The target was a DUF1064 domain-containing protein: MRANTLLALGRLKPGQMNKTETAYRDHLRALKAAGEVLDFRFEAITLKLAQDLRYTPDFFVLKPDGSIEFHEVKGSRAIFRDDAKAKCKMCAQLNQWATLIVVYPRRKKDGGGWEYETFEPSNLW

The starting binder was a 125-residue nanobody (VHH): DVQLVESGGGLVQPGGSLRLSCAASGRTSSIKATGWFRQAPGKAREFVVAISGDVQLNDAVSLEGRFTISRDNAKNTVYLQINSLRPEDTAVYYCASARNLNFFGLPPEDFYDYWGQGTLVTVSS

Predicted structure:
Amino acid sequence: MRANTLLALGRLKPGQMNKTETAYRDHLRALKAAGEVLDFRFEAITLKLAQDLRYTPDFFVLKPDGSIEFHEVKGSRAIFRDDAKAKCKMCAQLNQWATLIVVYPRRKKDGGGWEYETFEPSNLW
Amino acid sequence: DVQLVESGGGLVQPGGSLRLSCAASGRTSSIKATGWFRQAPGKAREFVVAISGDVQLNDAVSLEGRFTISRDNAKNTVYLQINSLRPEDTAVYYCASARNLNFFGLPPEDFYDYWGQGTLVTVSS
């Protein structure tokens, strides 16, 4: 029951990537080969944002300078809704030891590649 | 230095739950991360999940979401909640702690400085 329930509720199996995440993983692999990223892992970190509220960023990324980034991949800005934005803002505020970056694919007509949006913690609080 | 004592193991039915405890004593302020490993009969010991602060580090075993790690700083104790137990979860469970923090990559066993002696979990039927 629970194994079947997990498969029925989860359209993607644990560790399974959608097409946009797979394309971004391939991009991170290229950056790693070029020395611009030291390592990365898919869904390796789960963060507690509040009691009973958890968030797992798509990618956990180690930069050459030793800094850590969380990369959240979205297919477009249009599907990045207010509830997901709220989790990202909470994550960035609560986990200032890392930088949260939301990543969008650029359309081919716009030159391809990736766009980045950094979520900064508030320093005025 | 640091001593770790696991408890909470036992015999359970498939589908049941257990909470394992890892009580730390000694120079506990030096602990930066605590992890759980398990070793099934005839198999190599494998990483399950780790915690530092409120951050949970997952790997293949814990990605299914049946494993939740938490800590109680007042008691210097880390807990592993295992839900929906299956016969393949039968193993000796070890907690380990590290003086250094490296979330990146799978935490190999040799990263951990202190080890408990293990608690046996048996899932029958």
């Amino acid at each position: 029951m629970r194994a079947n329930t997990l498969l029925a509720l989860g359209r993607l199996k644990p560790g399974q990537m959608n097409k946009t995440e797979t394309a971004y993983r391939d991009h991170l692999r290229a950056l790693k080969a070029a020395g611009e990223v030291l390592d990365f892992r898919f869904e390796a970190i789960t963060l507690k944002l509040a009691q009973d509220l958890r968030y797992t960023p798509d990618f956990f990324v180690l930069k050459p300078d030793g800094s850590i980034e969380f990369h959240e991949v979205k297919g477009s800005r249009a599907i990045f809704r207010d509830d997901a934005k709220a989790k990202c803002k909470m994550c960035a505020q609560l986990n200032q030891w890392a930088t949260l970056i939301v990543v969008y694919p650029r359309r081919k007509k716009d030159g391809g590649g990736w766009e980045y949006e950094t979520f900064e913690p508030s320093n005025l609080w | 230095d640091v001593q770790l004592v696991e408890s909470g193991g036992g015999l359970v039915q498939p589908g049941g739950s257990l909470r394992l405890s890892c009580a730390a004593s000694g120079r506990t302020s030096s602990i930066k991360a605590t992890g759980w490993f398990r070793q099934a009969p005839g198999k190599a010991r494998e990483f399950v999940v780790a915690i530092s602060g409120d951050v949970q580090l997952n790997d293949a075993v814990s990605l299914e979401g049946r494993f939740t790690i938490s800590r109680d700083n007042a008691k210097n104790t880390v807990y592993l909640q295992i839900n929906s137990l299956r016969p393949e979860d039968t193993a000796v469970y070890y907690c380990a702690s590290a003086r250094n923090l490296n979330f990146f990559g799978l935490p190999p066993e040799d990263f951990y400085d202190y080890w408990g002696q293990g608690t046996l979990v048996t899932v029958s039927s």

The site lay mainly along the target's strands. In the binder's CDR2, Q56 and N58 formed backbone-to-backbone hydrogen bonds with target T46 and A44, respectively, while V55 rested against target I45 and L47. From CDR3, F103 and F104 covered a largely hydrophobic patch that included target I45, F60, L62 and W97.

Numbering is sequential along each chain, without an antibody scheme. All structures and binding changes described here were computed, not measured.

## Design 1: N58Q

With N58Q in CDR2, predicted affinity fell sharply from the starting design. Besides its backbone pairing, binder N58 had hydrogen-bonded to target T46. Glutamine carries the same amide one carbon farther out, which may have spoiled that geometry; the variant had no reliable placement.

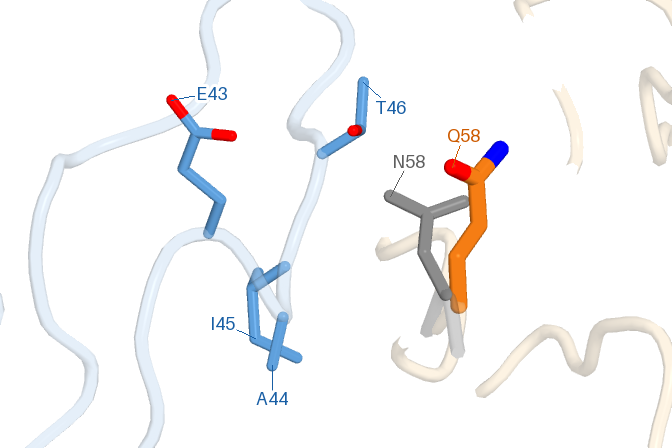
N58Q overlaid on the earlier pose near target E43, A44, I45 and T46, with the old side chain gray, the new one orange and target residues blue. The close-ups each come from a single predicted structure, whose polar contacts are dashed; the text goes by what most predictions agree on, which may be fewer bonds.

## Design 2: D54R and L57S

The CDR2 pair D54R and L57S ranked far worse than the incumbent. Binder D54 had grazed target T46, L47 and K48, and L57 had rested on target A44 and I45. No convincing complex emerged. Repulsion near K48 or lost hydrophobic contact could have been responsible.

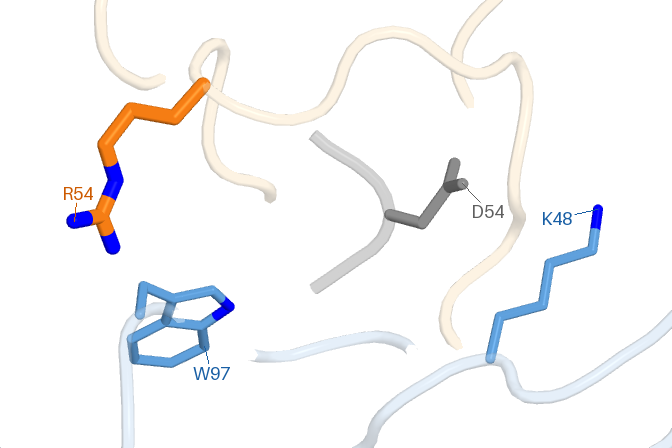
D54R overlaid on the earlier pose, with target K48 and W97.

## Design 3: L57P

L57P was predicted to be very harmful. It placed proline between the two binder residues that paired with the target backbone, plausibly distorting that segment. Nothing dependable replaced leucine's contacts with target A44 and I45.

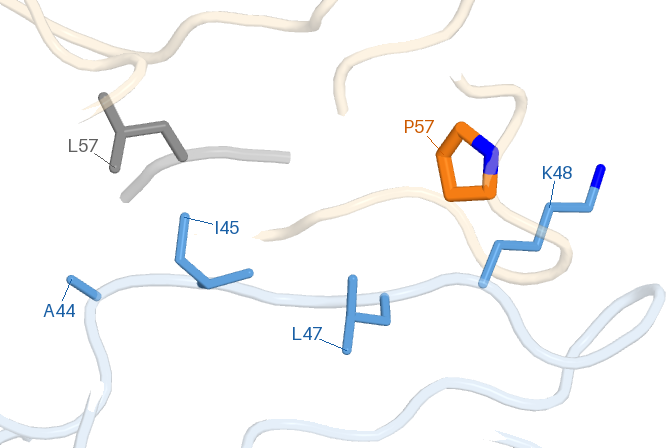
L57P on the earlier pose, beside target A44, I45, L47 and K48.

## Design 4: L57A and F103Y

Combining L57A with F103Y sent computed binding far down and left the pose uncertain. Alanine shortened the side chain facing target A44 and I45, while tyrosine added a hydroxyl where binder F103 had met target I45, F60 and W97. Either could have been costly.

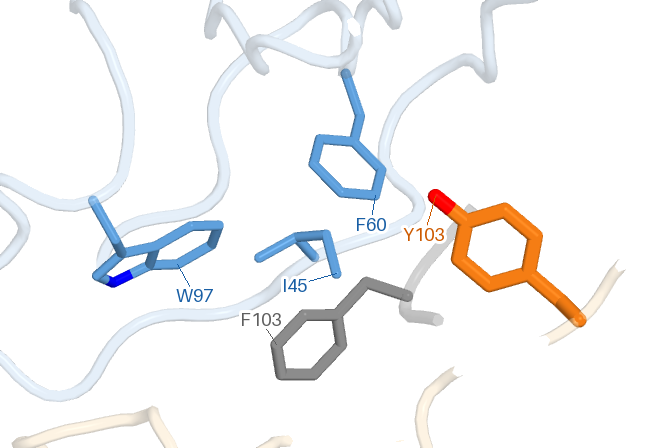
F103Y superimposed on the earlier pose, with target I45, F60 and W97.

## Design 5: F103D

F103D in CDR3 was computed to be strongly unfavorable. A small, charged carboxylate replaced the ring lying against target I45, F60 and W97. That nonpolar surface probably could not compensate for burying a charge, and no credible pose was found.

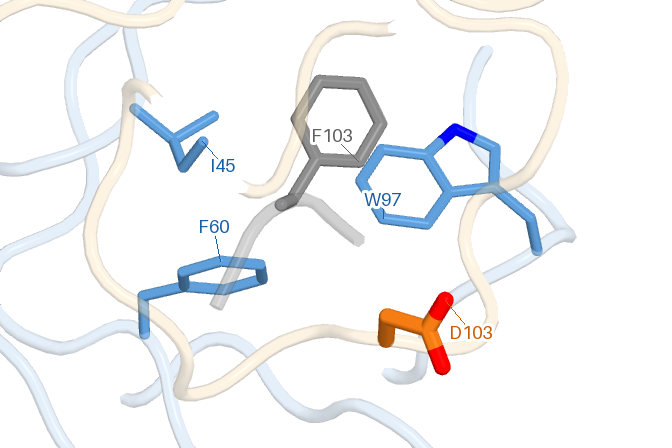
F103D on the earlier pose, among target I45, F60 and W97.

## Design 6: N58S and G105T

Predicted affinity fell steeply with N58S and G105T. Serine may have been too short to keep binder N58's hydrogen bond to target T46, while threonine may have constrained CDR3 where G105 had skimmed target R41. The complex was unresolved, and neither edit was isolated.

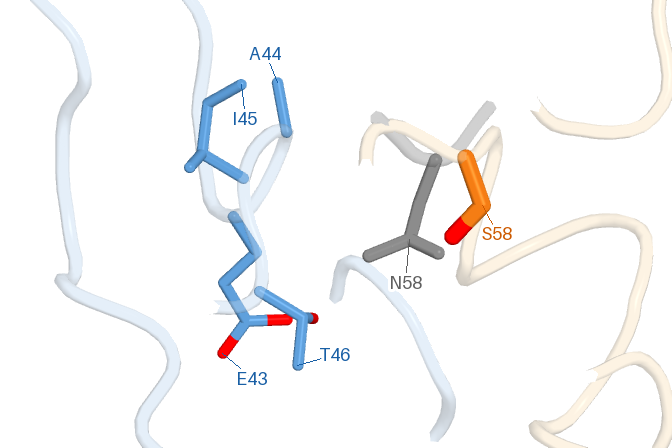
N58S overlaid on the earlier pose, with target E43, A44, I45 and T46.

## Design 7: L57M

L57M ranked far worse. Methionine is hydrophobic like the leucine that had touched target A44 and I45, yet the binder could no longer be placed reliably. Hydrophobicity alone was apparently insufficient here.

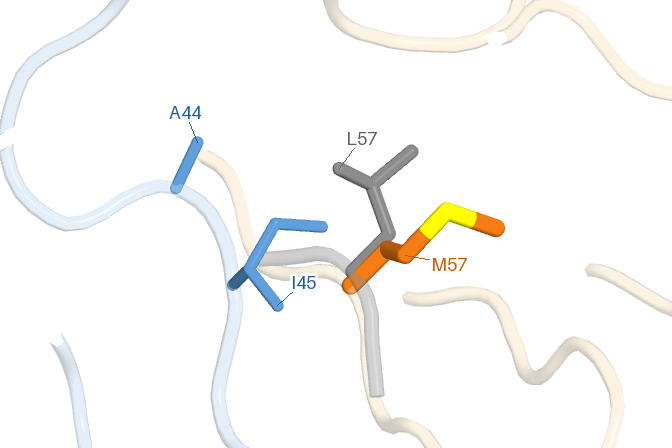
L57M on the earlier pose, next to target A44 and I45.

## Design 8: L57M and F104L

Together, L57M and F104L were predicted to be very harmful. Binder F104 lost the ring that had contacted target D39, F60 and L62, and the pose was again uncertain. Because L57M alone had done similar damage, this revealed little about F104L.

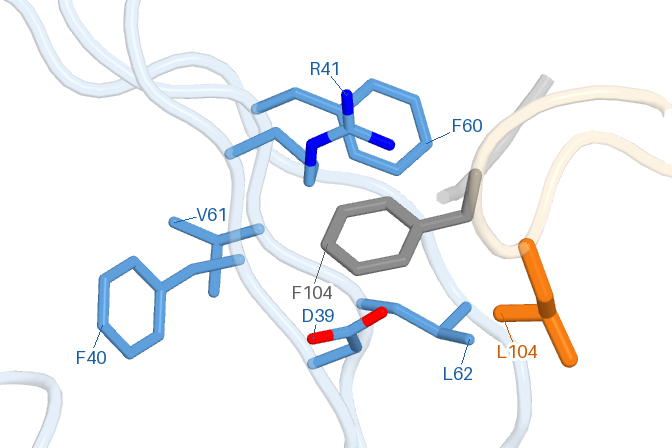
F104L with target D39, F40, R41, F60, V61 and L62.

## Design 9: P108N

With P108N in CDR3, predicted affinity rose, and this design became the incumbent. Neither residue at 108 contacted the target consistently. Elsewhere, binder D54 gained a backbone-to-backbone hydrogen bond with target K48, while Q56 lost its packing against target T46. Removing proline may have let the binder settle differently.

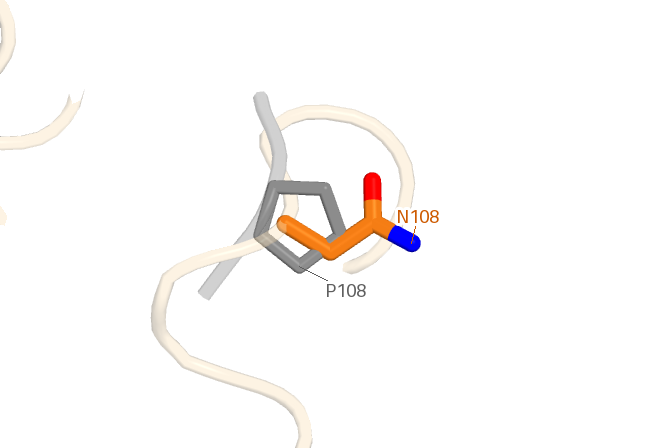
P108N, with no target residue near enough to draw.

## Design 10: L57Q and F104L

Computed binding went down with L57Q and F104L. Binder L57 had rested on target A44, whereas polar glutamine only brushed A44 and I45. Binder L104 kept target D39 and F60 but lost F40, R41, V61 and L62. New packing by binder Q56 and N58 apparently did not offset these losses.

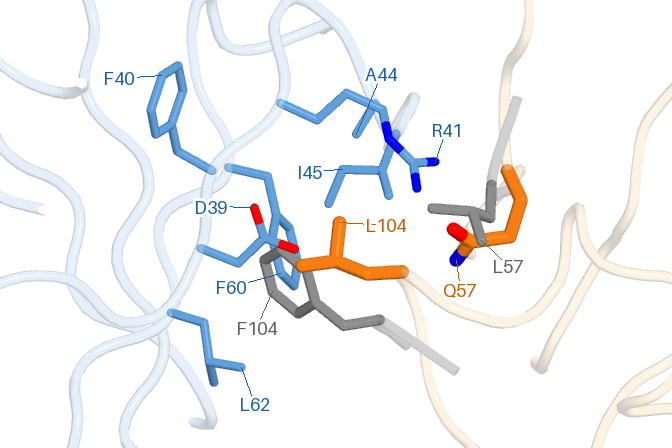
F104L and L57Q with target D39, F40, R41, A44, I45, F60 and L62.

## Design 11: L57F and F103W

L57F with F103W was computed to be favorable, and both joined P108N in the incumbent. Binder F57 reached beyond target A44 to I45 and F60, while W103 retained target I45, F60 and W97. Binder D54's backbone bond to target K48 disappeared. Larger aromatics may have filled the patch better, though neither edit could be credited alone.

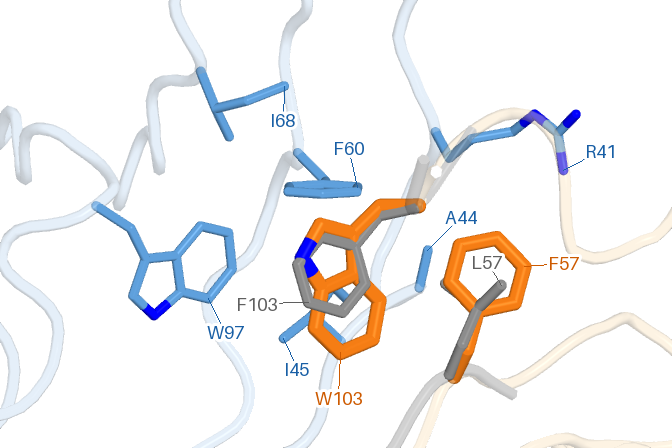
F103W and L57F with target R41, A44, I45, F60, I68 and W97.

## Design 12: N58D

N58D ranked far worse than the incumbent. Binder N58 had hydrogen-bonded to target T46 and the backbones of E43 and A44; the variant had no trustworthy pose. Aspartate has a similar shape but is charged and lacks the side-chain donor, suggesting that the neutral amide mattered.

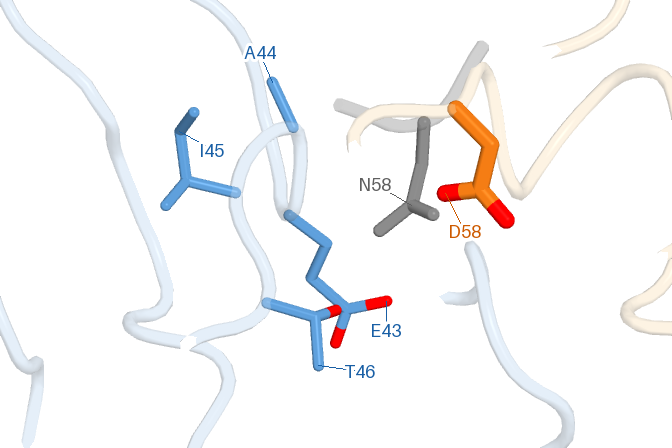
N58D superimposed on the earlier pose, with target E43, A44, I45 and T46.

## Design 13: G105L

Computed binding went up with G105L in CDR3, and the edit was carried forward. Neither glycine nor leucine made a lasting target contact, so the contacts did not explain the gain.

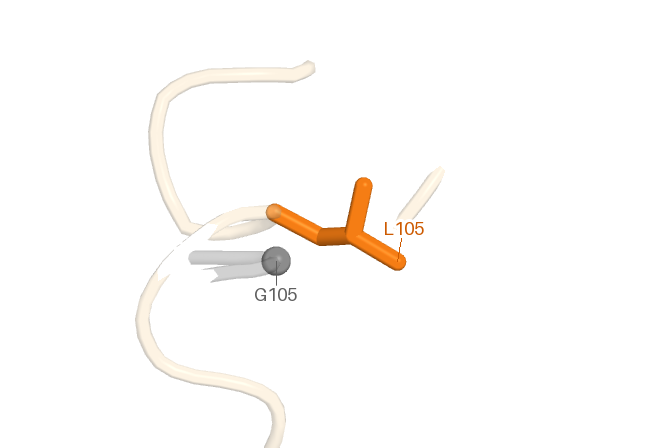
G105L, with no target residue within drawing range.

## Design 14: D54P and F104P

D54P plus F104P made predicted affinity fall sharply. Binder D54 had only grazed target T46 and K48, but F104 had lain against target D39, F40, R41, F60 and L62, its backbone hydrogen-bonding to R41. Losing that ring or kinking either loop could explain why no reliable complex remained.

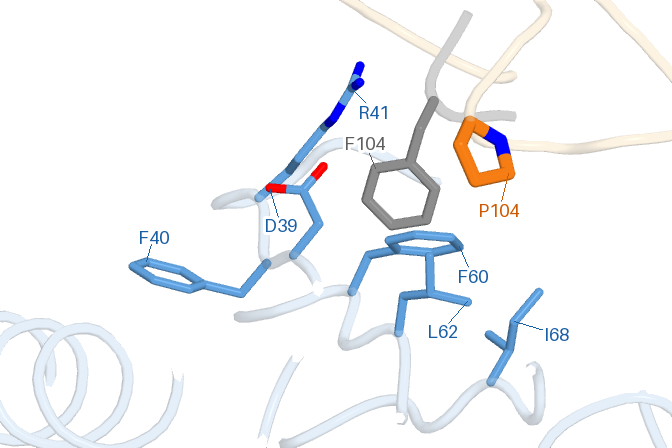
F104P with target D39, F40, R41, F60, L62 and I68.

## Design 15: F57V

F57V was predicted to be harmless but no improvement, so the incumbent stood. Binder position 57 exchanged contact with target A44 for I45, which binder W103 relinquished. Binder D54 regained its backbone bond to target K48 and packed against it, and F104 added target V61. These shifts may have balanced out.

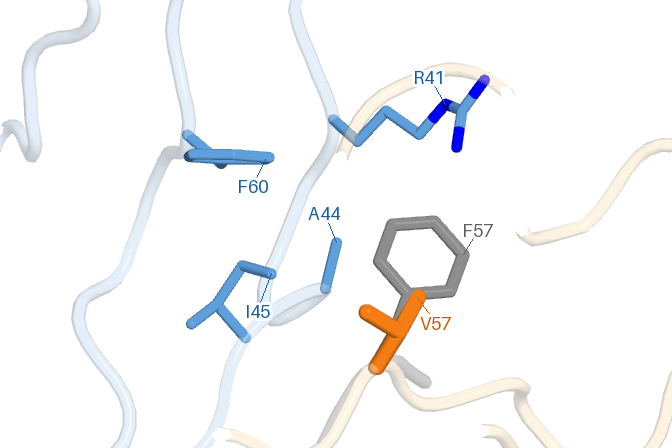
F57V with target R41, A44, I45 and F60.

## Design 16: P107L

P107L in CDR3 was computed to be unfavorable. Both side chains made only glancing contact with target R41, leaving the decline unexplained by contacts. This proline may have supported the loop's shape.

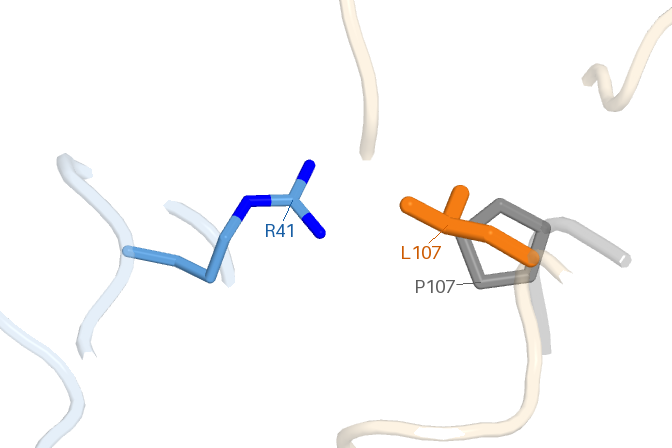
P107L beside target R41.

## Design 17: F57V and D110E

F57V with D110E left computed binding about level, and neither was kept. Binder V57 again took over target I45 from W103, and D54 engaged target K48. Binder F104 gained target I68 but lost F40. Neither acidic residue at binder position 110 held a target contact.

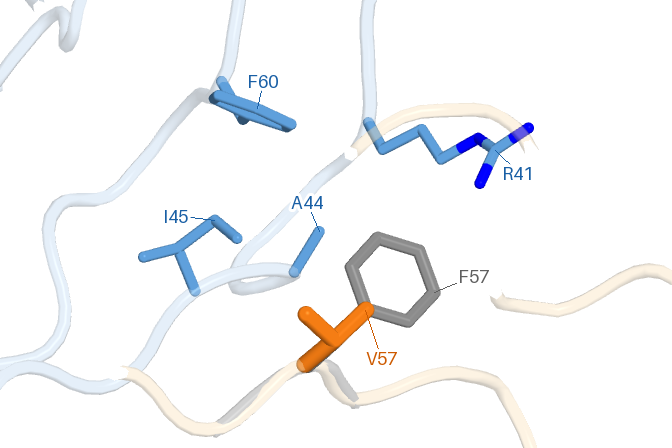
F57V near target R41, A44, I45 and F60.

## Design 18: F57V and N100G

F57V with N100G ranked about even with the incumbent, which was retained. The contact shifts matched those of F57V alone. Binder position 100 had no persistent target contact before or after, consistent with a minor role.

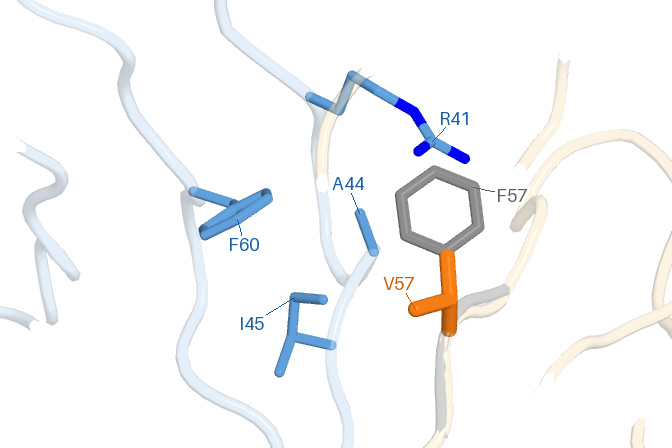
F57V alongside target R41, A44, I45 and F60.

## The resulting binder

Design 13 was the overall best, carrying L57F, F103W, G105L and P108N: DVQLVESGGGLVQPGGSLRLSCAASGRTSSIKATGWFRQAPGKAREFVVAISGDVQFNDAVSLEGRFTISRDNAKNTVYLQINSLRPEDTAVYYCASARNLNWFLLPNEDFYDYWGQGTLVTVSS

It ranked far better than the start, with moderate confidence in its predicted interface.

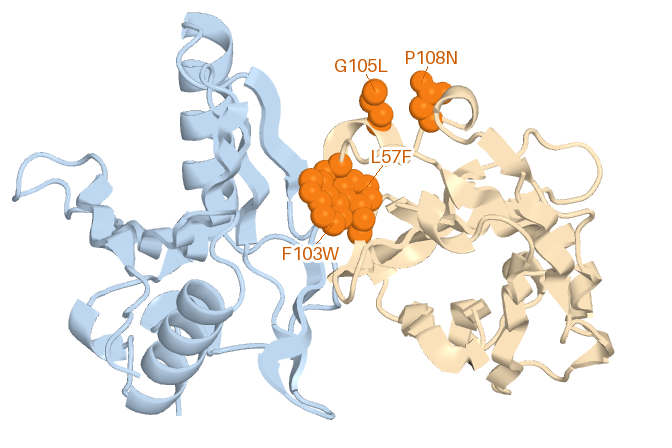
The whole final complex, with the target pale blue, the binder pale orange and side chains changed from the start as orange spheres.

The predictions favored a CDR2 that paired through Q56 and N58 with the backbone of target T46 and A44, with hydrophobic V55 against target I45, L47 and W97. Asparagine was preferred at binder position 58, where glutamine and aspartate each ranked far worse. Position 57 accepted phenylalanine or valine once W103, L105 and N108 were present, so a ring was not essential there.

In CDR3, the predictions favored aromatics: tryptophan at 103, introduced only alongside F57, against target I45, F60 and W97, and phenylalanine at 104 across target D39 to R41, F60 and L62. Binder L105 and N108 were predicted to help without consistent target contact. The computed results argued against proline or methionine at 57, at least in the starting background, and against aspartate at 103 or leucine at 107. Small or polar replacements such as alanine, serine and glutamine at 57, and removal of the ring at 104, also looked worth avoiding, although that evidence came only from paired edits.